# Nanobody edits against a cyclophilin TM1367-like domain

The starting design is a 114-residue nanobody (VHH) that meets a bacterial cyclophilin TM1367-like domain-containing protein with all three CDRs and part of its framework. None of these nanobodies has been made or assayed, so every structure and binding effect is a prediction.

Target sequence: MPTTVIIKTGALIIPAELNDSLSAKKLRTLLPLELSMSRWGDEYYGDCGIDVELSQEAREVMEVGELAVWPAGKALCIFFGPTPVSSGIEPRAVSPVNPVGKLTGHYDVMKKLGSSVHVRIEISK

Starting nanobody: QVQLVESGGGLVQAGGSLRLSCAASGSVDNILIMGWYRQAPGKQRELVAAIAIDGWTFYADSVKGRFTLSRDNAKNTVYLQMNSLKPEDTAVYYCNVQAEDDYWGQGTQVTVSS

Computed backbone of the complex, before any changes:
């Protein structure tokens, strides 16, 4: 069953759904999660302490709005547009990441946020 | 906090070579990505080459086959070997480190004359 979460940063509340992957289930065990996230193009990433291996579903090329975990950095990643390694408009991670979900709300506002954000992620009630 | 020291820029004729270096110090255990960006006058800063903590590398299409990025993990230093330089490579080159925040060097000028 997909898990519905909300991502809070400042006054913004952005809904998302976690998928049923092993990495997404592990991420769910860490919720509620507060972390600082750094910007890399149209991506935010932040150390969330997750300890997972690369999955069979790991990809470099992501969809706009996708959430993933990067095992090498123990990081949660939120993709909302091109990154410095993208060759077009599609988001691209620097190395393979495990997809864990998608934003289900408007994410265009994230492009206007700064070089770092503080984020709280919690299960939606 | 991460501090970056860049070196190796200068003036070179087309077809020549330069080697840039960037040494990181401070909170180096948190470094996830090291690399080089460049910015030519009137253009946006672009990523040239990067190496991630897991060893994956990226090169911009415009430099593939000519530039080589290497890392000395013991010194937390990356090197950009730039061969077969073209006038189009003229830019300020910036070392960049991604950790819990991003850190930038002061930039080093590379000028390739025809």
């Amino acid at each position: 069953m997909p898990t519905t979460v909300i991502i809070k940063t400042g006054a913004l509340i952005i809904p998302a759904e976690l998928n049923d992957s092993l990495s997404a289930k592990k991420l769910r065990t860490l919720l509620p999660l507060e972390l600082s996230m750094s910007r890399w193009g149209d991506e935010y990433y932040g150390d969330c302490g997750i300890d997972v291996e690369l999955s069979q579903e790991a990809r470099e090329v992501m969809e706009v709005g996708e959430l993933a975990v990067w095992p090498a950095g123990k990081a949660l990643c939120i993709f909302f547009g091109p990154t410095p390694v993208s060759s077009g408009i599609e988001p691209r991670a620097v190395s393979p990441v495990n997809p864990v979900g998608k934003l289900t709300g408007h994410y265009d506002v994230m492009k206007k946020l700064g070089s770092s954000v503080h984020v709280r992620i919690e299960i939606s009630k | 906090q991460v501090q970056l020291v860049e070196s190796g820029g200068g003036l070179v004729q087309a077809g020549g070579s330069l080697r840039l270096s960037c040494a990181a110090s401070g909170s180096v255990d948190n470094i996830l990505i090291m690399g080089w960006y460049r910015q030519a006058p009137g253009k946006q800063r672009e990523l040239v080459a990067a190496i991630a903590i897991d060893g994956w590398t990226f090169y911009a299409d415009s430099v593939k086959g000519r530039f080589t990025l290497s890392r000395d993990n013991a010194k937390n230093t990356v090197y950009l070997q730039m061969n077969s330089l073209k006038p189009e490579d003229t830019a300020v080159y910036y070392c960049n480190v991604q950790a819990e925040d991003d850190y930038w060097g002061q930039g080093t000028q590379v000028t390739v004359s025809s």

Numbering is sequential along each chain and follows no antibody scheme. In CDR1, Leu32 rests on target Tyr45 and Trp70, and Ile33 on target Trp40 and Val94. CDR2, from Ala52 to Phe58, covers a helical patch at target Ala72 and nearby loops. Framework residues Tyr37 and Leu47 meet target Pro84. In CDR3, Gln98 lies against target Trp40 and hydrogen-bonds to target Tyr45, while Ala99 and Glu100 make backbone hydrogen bonds to target Tyr45 and Ser38, respectively.

Each step edits the nanobody and is compared with the baseline, the best design so far.

## Step 1: Asp54Leu

Asp54Leu is expected to hurt badly. In the baseline, this CDR2 aspartate sits against target Ala72 and hydrogen-bonds to target Ser95. Leucine has a similar shape but no polar atoms in its side chain, so the lost bond is a plausible cause. The variant has no reliable pose and is dropped.

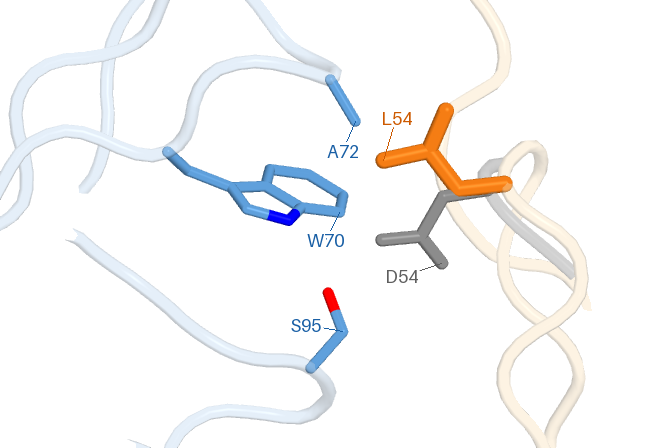
Asp54Leu is overlaid on the baseline pose near target Trp70, Ala72 and Ser95, with the old side chain gray, the new one orange and target residues blue. In every panel, a dashed line is a polar contact in that particular model; the description keeps to bonds found in a majority of the models.

## Step 2: Asp54Tyr

Asp54Tyr gives a far poorer predicted binder, with no settled placement on the target. Tyrosine can hydrogen-bond, but its hydroxyl sits at the far end of a ring, probably poorly placed to replace aspartate's short link to target Ser95.

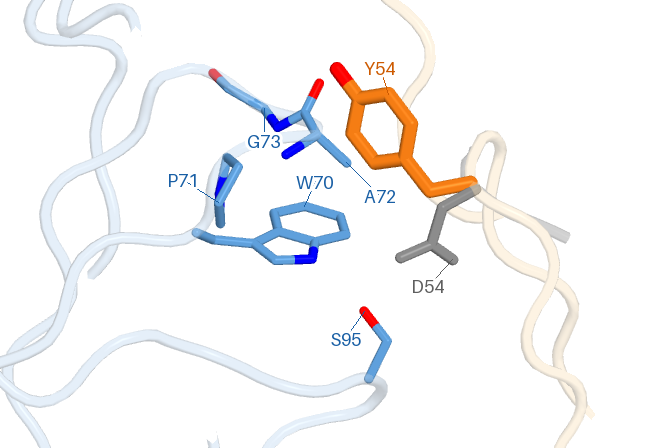
Asp54Tyr is overlaid on the baseline pose beside target Trp70, Pro71, Ala72, Gly73 and Ser95.

## Step 3: Ile53Lys

Ile53Lys, also in CDR2, is expected to hurt greatly. Isoleucine lies against target Trp70 and Ala72, a largely nonpolar surface. A long, charged lysine presumably fits it less well, although the modelled complex is too uncertain to show how.

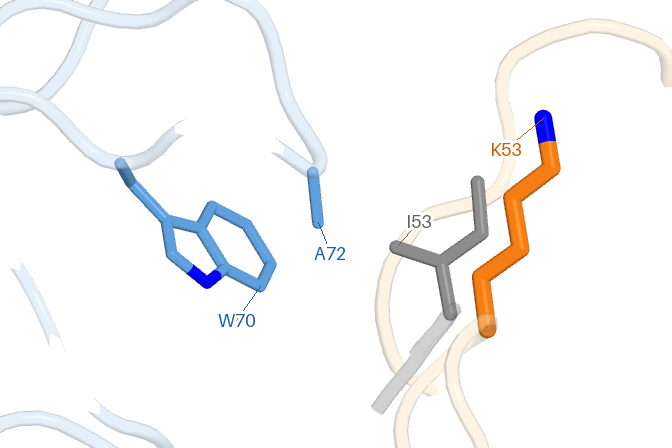
Ile53Lys appears on the baseline pose with target Trp70 and Ala72.

## Step 4: Ile33Leu

With Ile33Leu, the nanobody is a much poorer predicted binder. This CDR1 isoleucine touches target Trp40 and Val94, whereas the leucine variant cannot be placed dependably. The two side chains have the same atoms and differ in where they branch, suggesting that shape matters here as well as hydrophobicity.

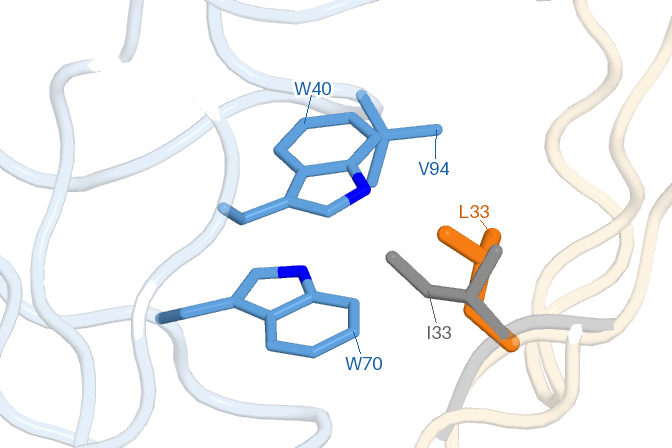
Ile33Leu is overlaid on the baseline pose among target Trp40, Trp70 and Val94.

## Step 5: Asp54His

Asp54His is expected to hurt by a wide margin and yields no trustworthy pose. Histidine is polar, but its ring is bulkier than a carboxylate and lacks the negative charge. Either difference could upset the contacts with target Ala72 and Ser95.

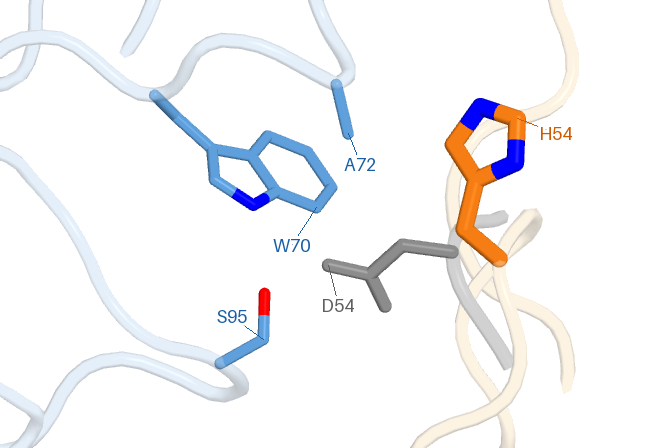
Asp54His is set on the baseline pose near target Trp70, Ala72 and Ser95.

## Step 6: Ile53Asp and Phe58Trp

Together, Ile53Asp and Phe58Trp make a far poorer predicted binder. One puts a charge where isoleucine meets target Trp70 and Ala72, and the other enlarges the CDR2 ring resting on target Val85. The binding arrangement becomes uncertain, and the blame cannot be divided between the edits.

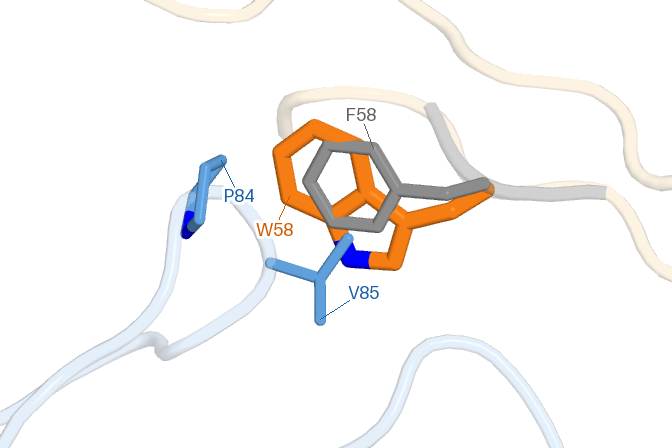
Phe58Trp is overlaid on the baseline pose beside target Pro84 and Val85.

## Step 7: Phe58Asp

Phe58Asp is expected to hurt severely. It replaces the ring on target Val85 with a short acid, and no dependable pose remains. One possible reason is the cost of stripping water from a carboxylate beside a nonpolar side chain.

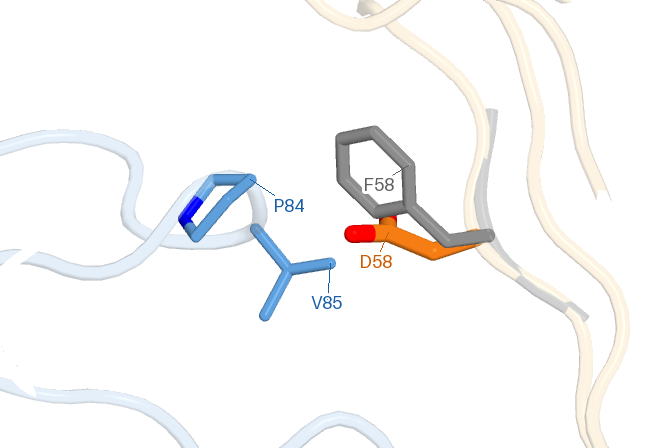
Phe58Asp appears on the baseline pose with target Pro84 and Val85.

## Step 8: Ala52Trp and Ala99Val

The pair Ala52Trp and Ala99Val produces a much poorer predicted binder that cannot be positioned reliably. Ala52 touches target Val94 with just a methyl group, so tryptophan may not have room. Ala99 bonds to target Tyr45 through its backbone, which a branched valine could disturb. Either edit might be responsible.

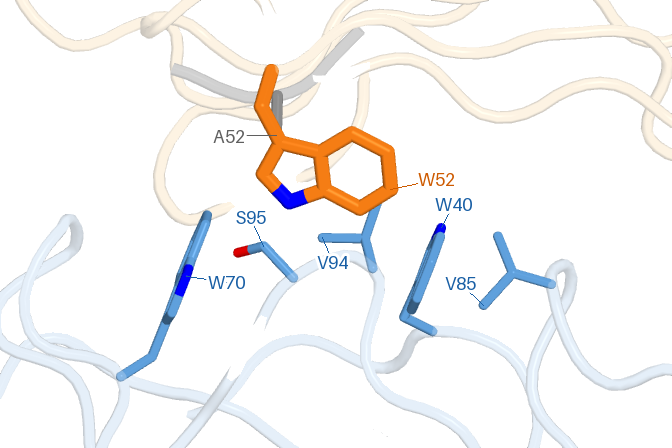
Ala52Trp is overlaid on the baseline pose among target Trp40, Trp70, Val85, Val94 and Ser95.

## Step 9: Phe58Leu and Ala99Gly

Combining Phe58Leu with Ala99Gly is expected to hurt greatly. Leucine offers target Val85 a smaller nonpolar surface, while glycine loosens the backbone that bonds to target Tyr45. With two edits and no credible pose, the cause stays open.

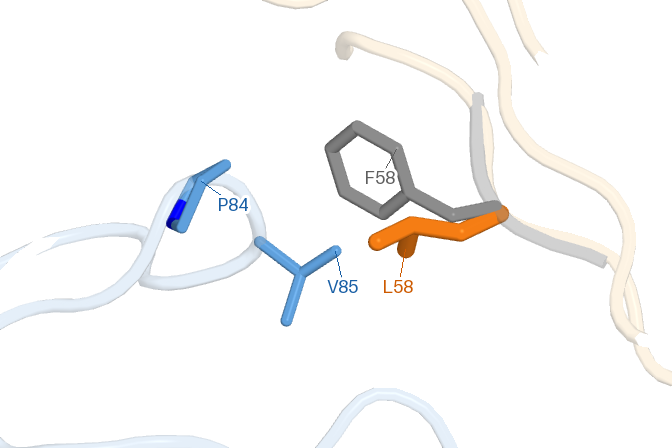
Phe58Leu is set on the baseline pose beside target Pro84 and Val85.

## Step 10: Ile53Leu

Ile53Leu is a far poorer predicted binder, and its placement is unresolved. Size and hydrophobicity are preserved, so the fit against target Trp70 and Ala72 may depend on isoleucine's branch next to the backbone.

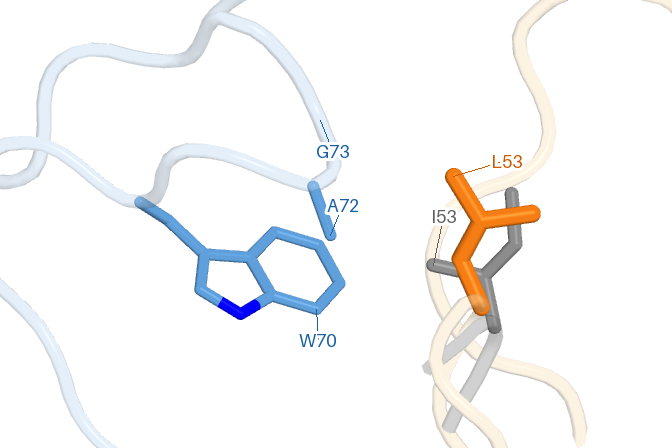
Ile53Leu is shown with target Trp70, Ala72 and Gly73.

## Step 11: Ile53Trp

Ile53Trp is expected to hurt badly. A large ring could in principle cover more of target Trp70 and Ala72, but no convincing pose emerges. Like the leucine and lysine results, this suggests a site suited to isoleucine's particular shape.

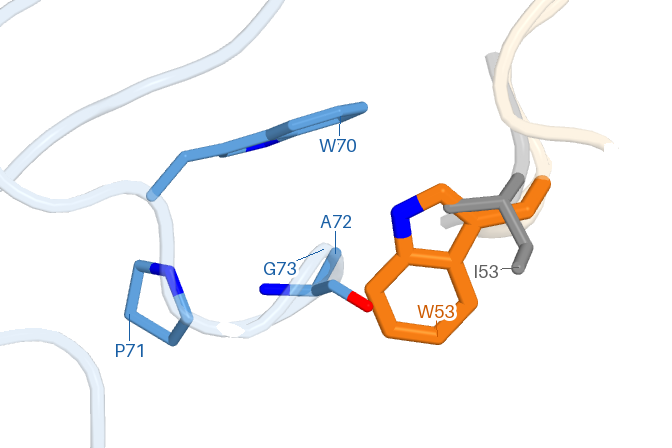
Ile53Trp is overlaid on the baseline pose near target Trp70, Pro71, Ala72 and Gly73.

## Step 12: Asp54Gln

Asp54Gln leaves a much poorer predicted binder with an uncertain pose. Glutamine can accept a hydrogen bond, but it is neutral and one carbon longer. The site at target Ala72 and Ser95 seems to need aspartate's short reach, its charge, or both. The starting design is still the baseline.

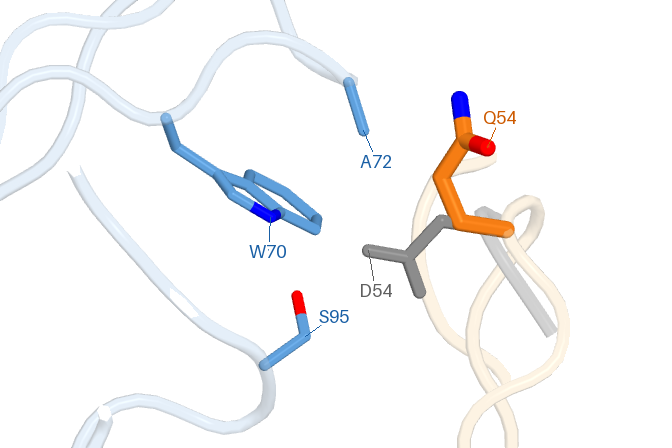
Asp54Gln appears on the baseline pose with target Trp70, Ala72 and Ser95.

## Step 13: Trp56His

Trp56His is expected to help greatly. In CDR2, tryptophan lies against target Glu60, Ser95 and Pro96, and histidine keeps only the last two contacts. A smaller, more polar ring may sit more comfortably beside the acidic Glu60, though the contacts alone do not explain so large a gain. This variant becomes the baseline.

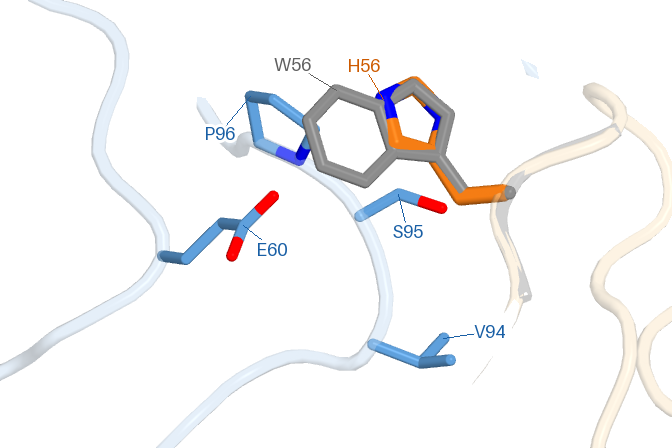
Trp56His is shown with target Glu60, Val94, Ser95 and Pro96.

## Step 14: Asp54Trp and Phe58Ile

Asp54Trp with Phe58Ile gives a far poorer predicted binder, lacking a reliable pose. In the new baseline, Asp54 touches target Ala72 and hydrogen-bonds to both target Trp70 and Ser95, while Phe58 rests on target Val85. Losing the aspartate could be enough, judging by earlier steps, but the edits are not separated. Both are dropped.

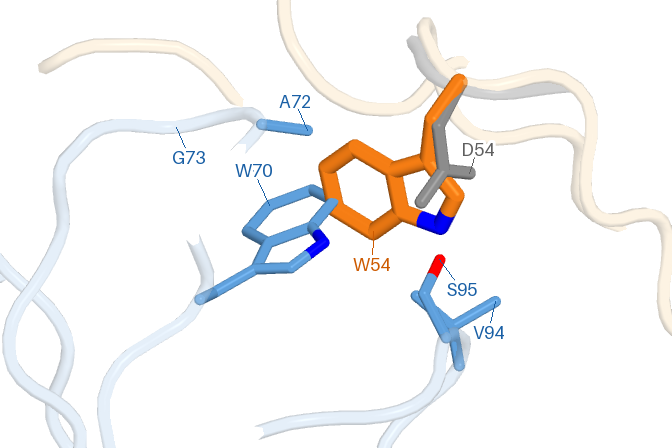
Asp54Trp is overlaid on the baseline pose among target Trp70, Ala72, Gly73, Val94 and Ser95.

## Step 15: Phe58Asn and Glu100Arg

Phe58Asn and Glu100Arg together make a better predicted binder. Asparagine keeps the contact with target Val85 and adds a hydrogen bond to the backbone of target Val94. Unlike the aspartate of step 7, its amide is neutral and can donate such a bond. Arg100 retains glutamate's backbone bond to target Ser38 while reversing the charge.

Elsewhere on the nanobody, His56 now touches and hydrogen-bonds to target Glu60, and Leu47 reaches target Val85. Ala52 loses a contact with target Trp70, and Asp54 loses its bond to that residue. The new polar contacts may account for the gain, but neither edit can be credited alone. Both join the baseline.

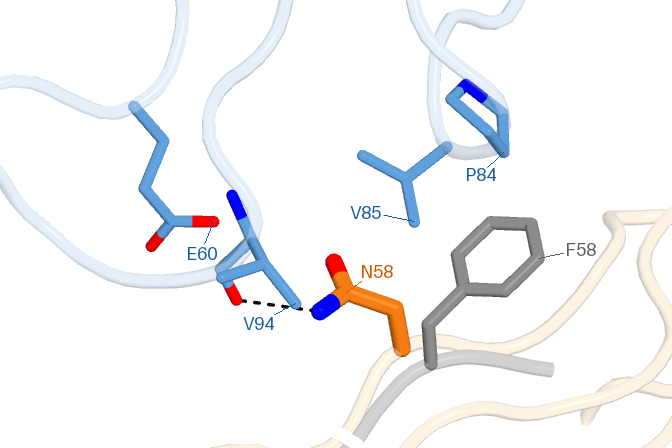
Phe58Asn is shown with target Glu60, Pro84, Val85 and Val94.

## Step 16: Asp101Gly

Asp101Gly is expected to help. This CDR3 aspartate has no persistent target contact, and glycine only grazes target Ser38. The backbone bonds from Ala99 to target Tyr45 and from Arg100 to target Ser38 disappear, so the contacts do not explain the gain. Glycine may relieve loop strain, or removing a charge may be favorable. The edit is carried forward.

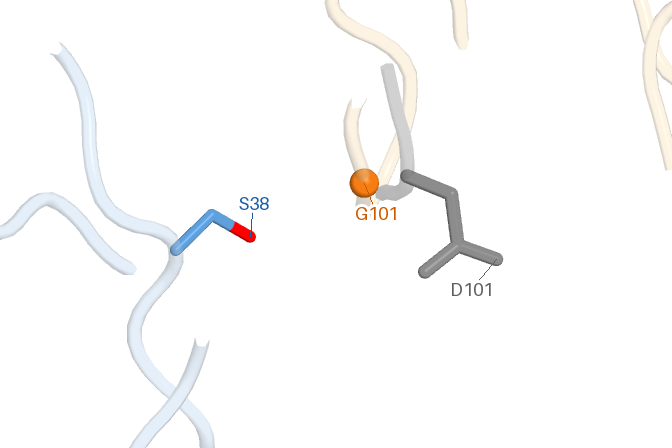
Asp101Gly is shown beside target Ser38.

## Step 17: Arg100Tyr

Arg100Tyr is expected to make little difference. Arginine only brushes target Ser38, whereas tyrosine lies against target Tyr45, Gly46 and Asp47 and hydrogen-bonds to the backbone of target Gly73. The added contacts bring no clear benefit, perhaps because holding the loop in place has its own cost. The baseline keeps Arg100.

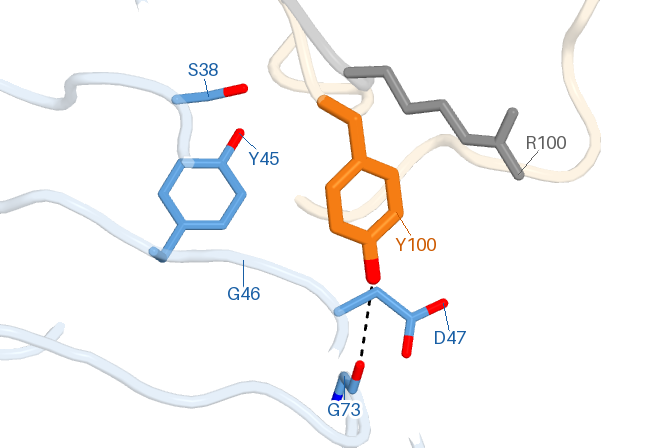
Arg100Tyr is shown with target Ser38, Tyr45, Gly46, Asp47 and Gly73.

## Step 18: Asn58His and Gln98Arg

With Asn58His and Gln98Arg, the design is a poorer predicted binder. Arg98 keeps glutamine's contact with target Trp40 and bond to target Tyr45, and adds a bond to the backbone of target Arg39. His58 still touches target Val85 but lacks the bond to the target Val94 backbone, and the nanobody's His56 loses its bond to target Glu60. The CDR2 losses may outweigh the CDR3 gain, though neither edit is isolated. The pair is dropped.

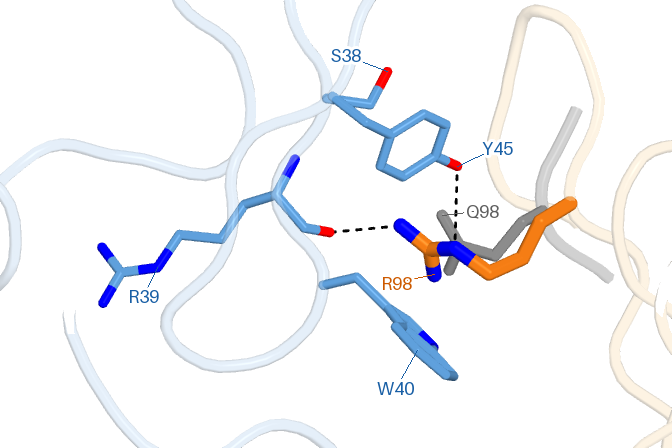
Gln98Arg is shown with target Ser38, Arg39, Trp40 and Tyr45.

## Step 19: Ile33Lys

Ile33Lys is expected to hurt severely, leaving no dependable pose. Lysine brings a charge to the nonpolar contact with target Trp40 and Val94. Since leucine also fares poorly here, losing isoleucine's shape probably matters too. The baseline is unchanged.

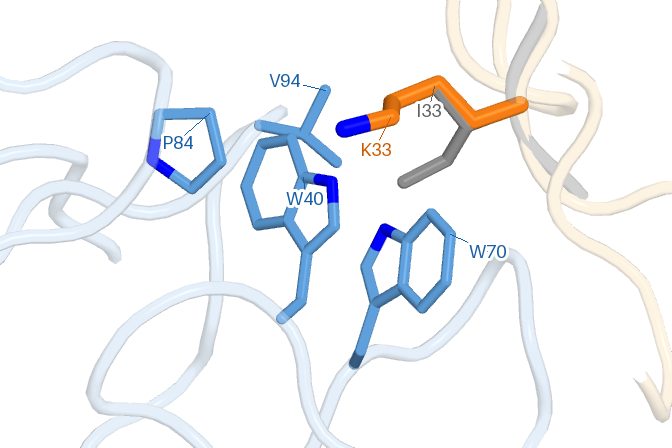
Ile33Lys is overlaid on the baseline pose among target Trp40, Trp70, Pro84 and Val94.

## The final design

The best design is the step 16 baseline, carrying Trp56His, Phe58Asn, Glu100Arg and Asp101Gly. It is a far better predicted binder than the start, and its interface is modelled with confidence.

Final nanobody: QVQLVESGGGLVQAGGSLRLSCAASGSVDNILIMGWYRQAPGKQRELVAAIAIDGHTNYADSVKGRFTLSRDNAKNTVYLQMNSLKPEDTAVYYCNVQARGDYWGQGTQVTVSS

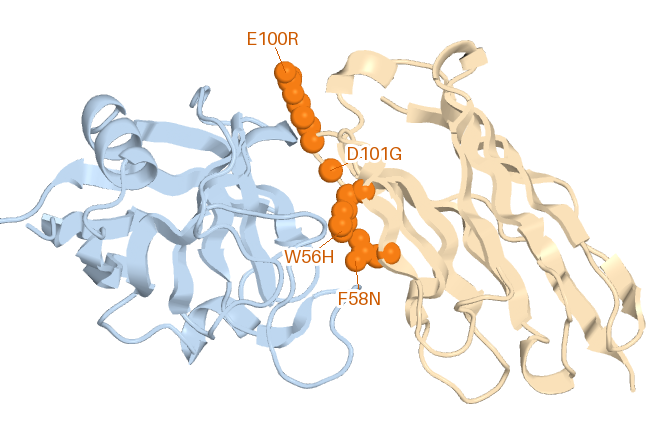
The final complex shows the target in pale blue, the nanobody in pale orange and the side chains that differ from the start as orange spheres.

## What this target wants from a binder

The predictions favor a closely fitted nonpolar center, with the nanobody's Ile33 on target Trp40 and Val94 and its Ile53 on target Trp70 and Ala72. Even leucine is expected to hurt at either position. Leu32, Tyr37, Leu47 and Ala52 supply the surrounding packing, and Gln98 meets target Trp40 and Tyr45, although none of these is edited alone.

Along the rest of CDR2, the predictions favor compact polar side chains: Asp54 bonding to target Ser95, His56 to target Glu60, and Asn58 to the target Val94 backbone. His56 gives the largest predicted gain, while the evidence for Asn58 comes from paired edits. In CDR3, glycine is favored over aspartate at 101, and arginine and tyrosine serve about equally at 100.

The predictions argue against replacing either isoleucine, putting a larger neutral residue at 54, or placing aspartate at 58. They also caution against adding contacts for their own sake, since a design can touch more of this target without being a better predicted binder.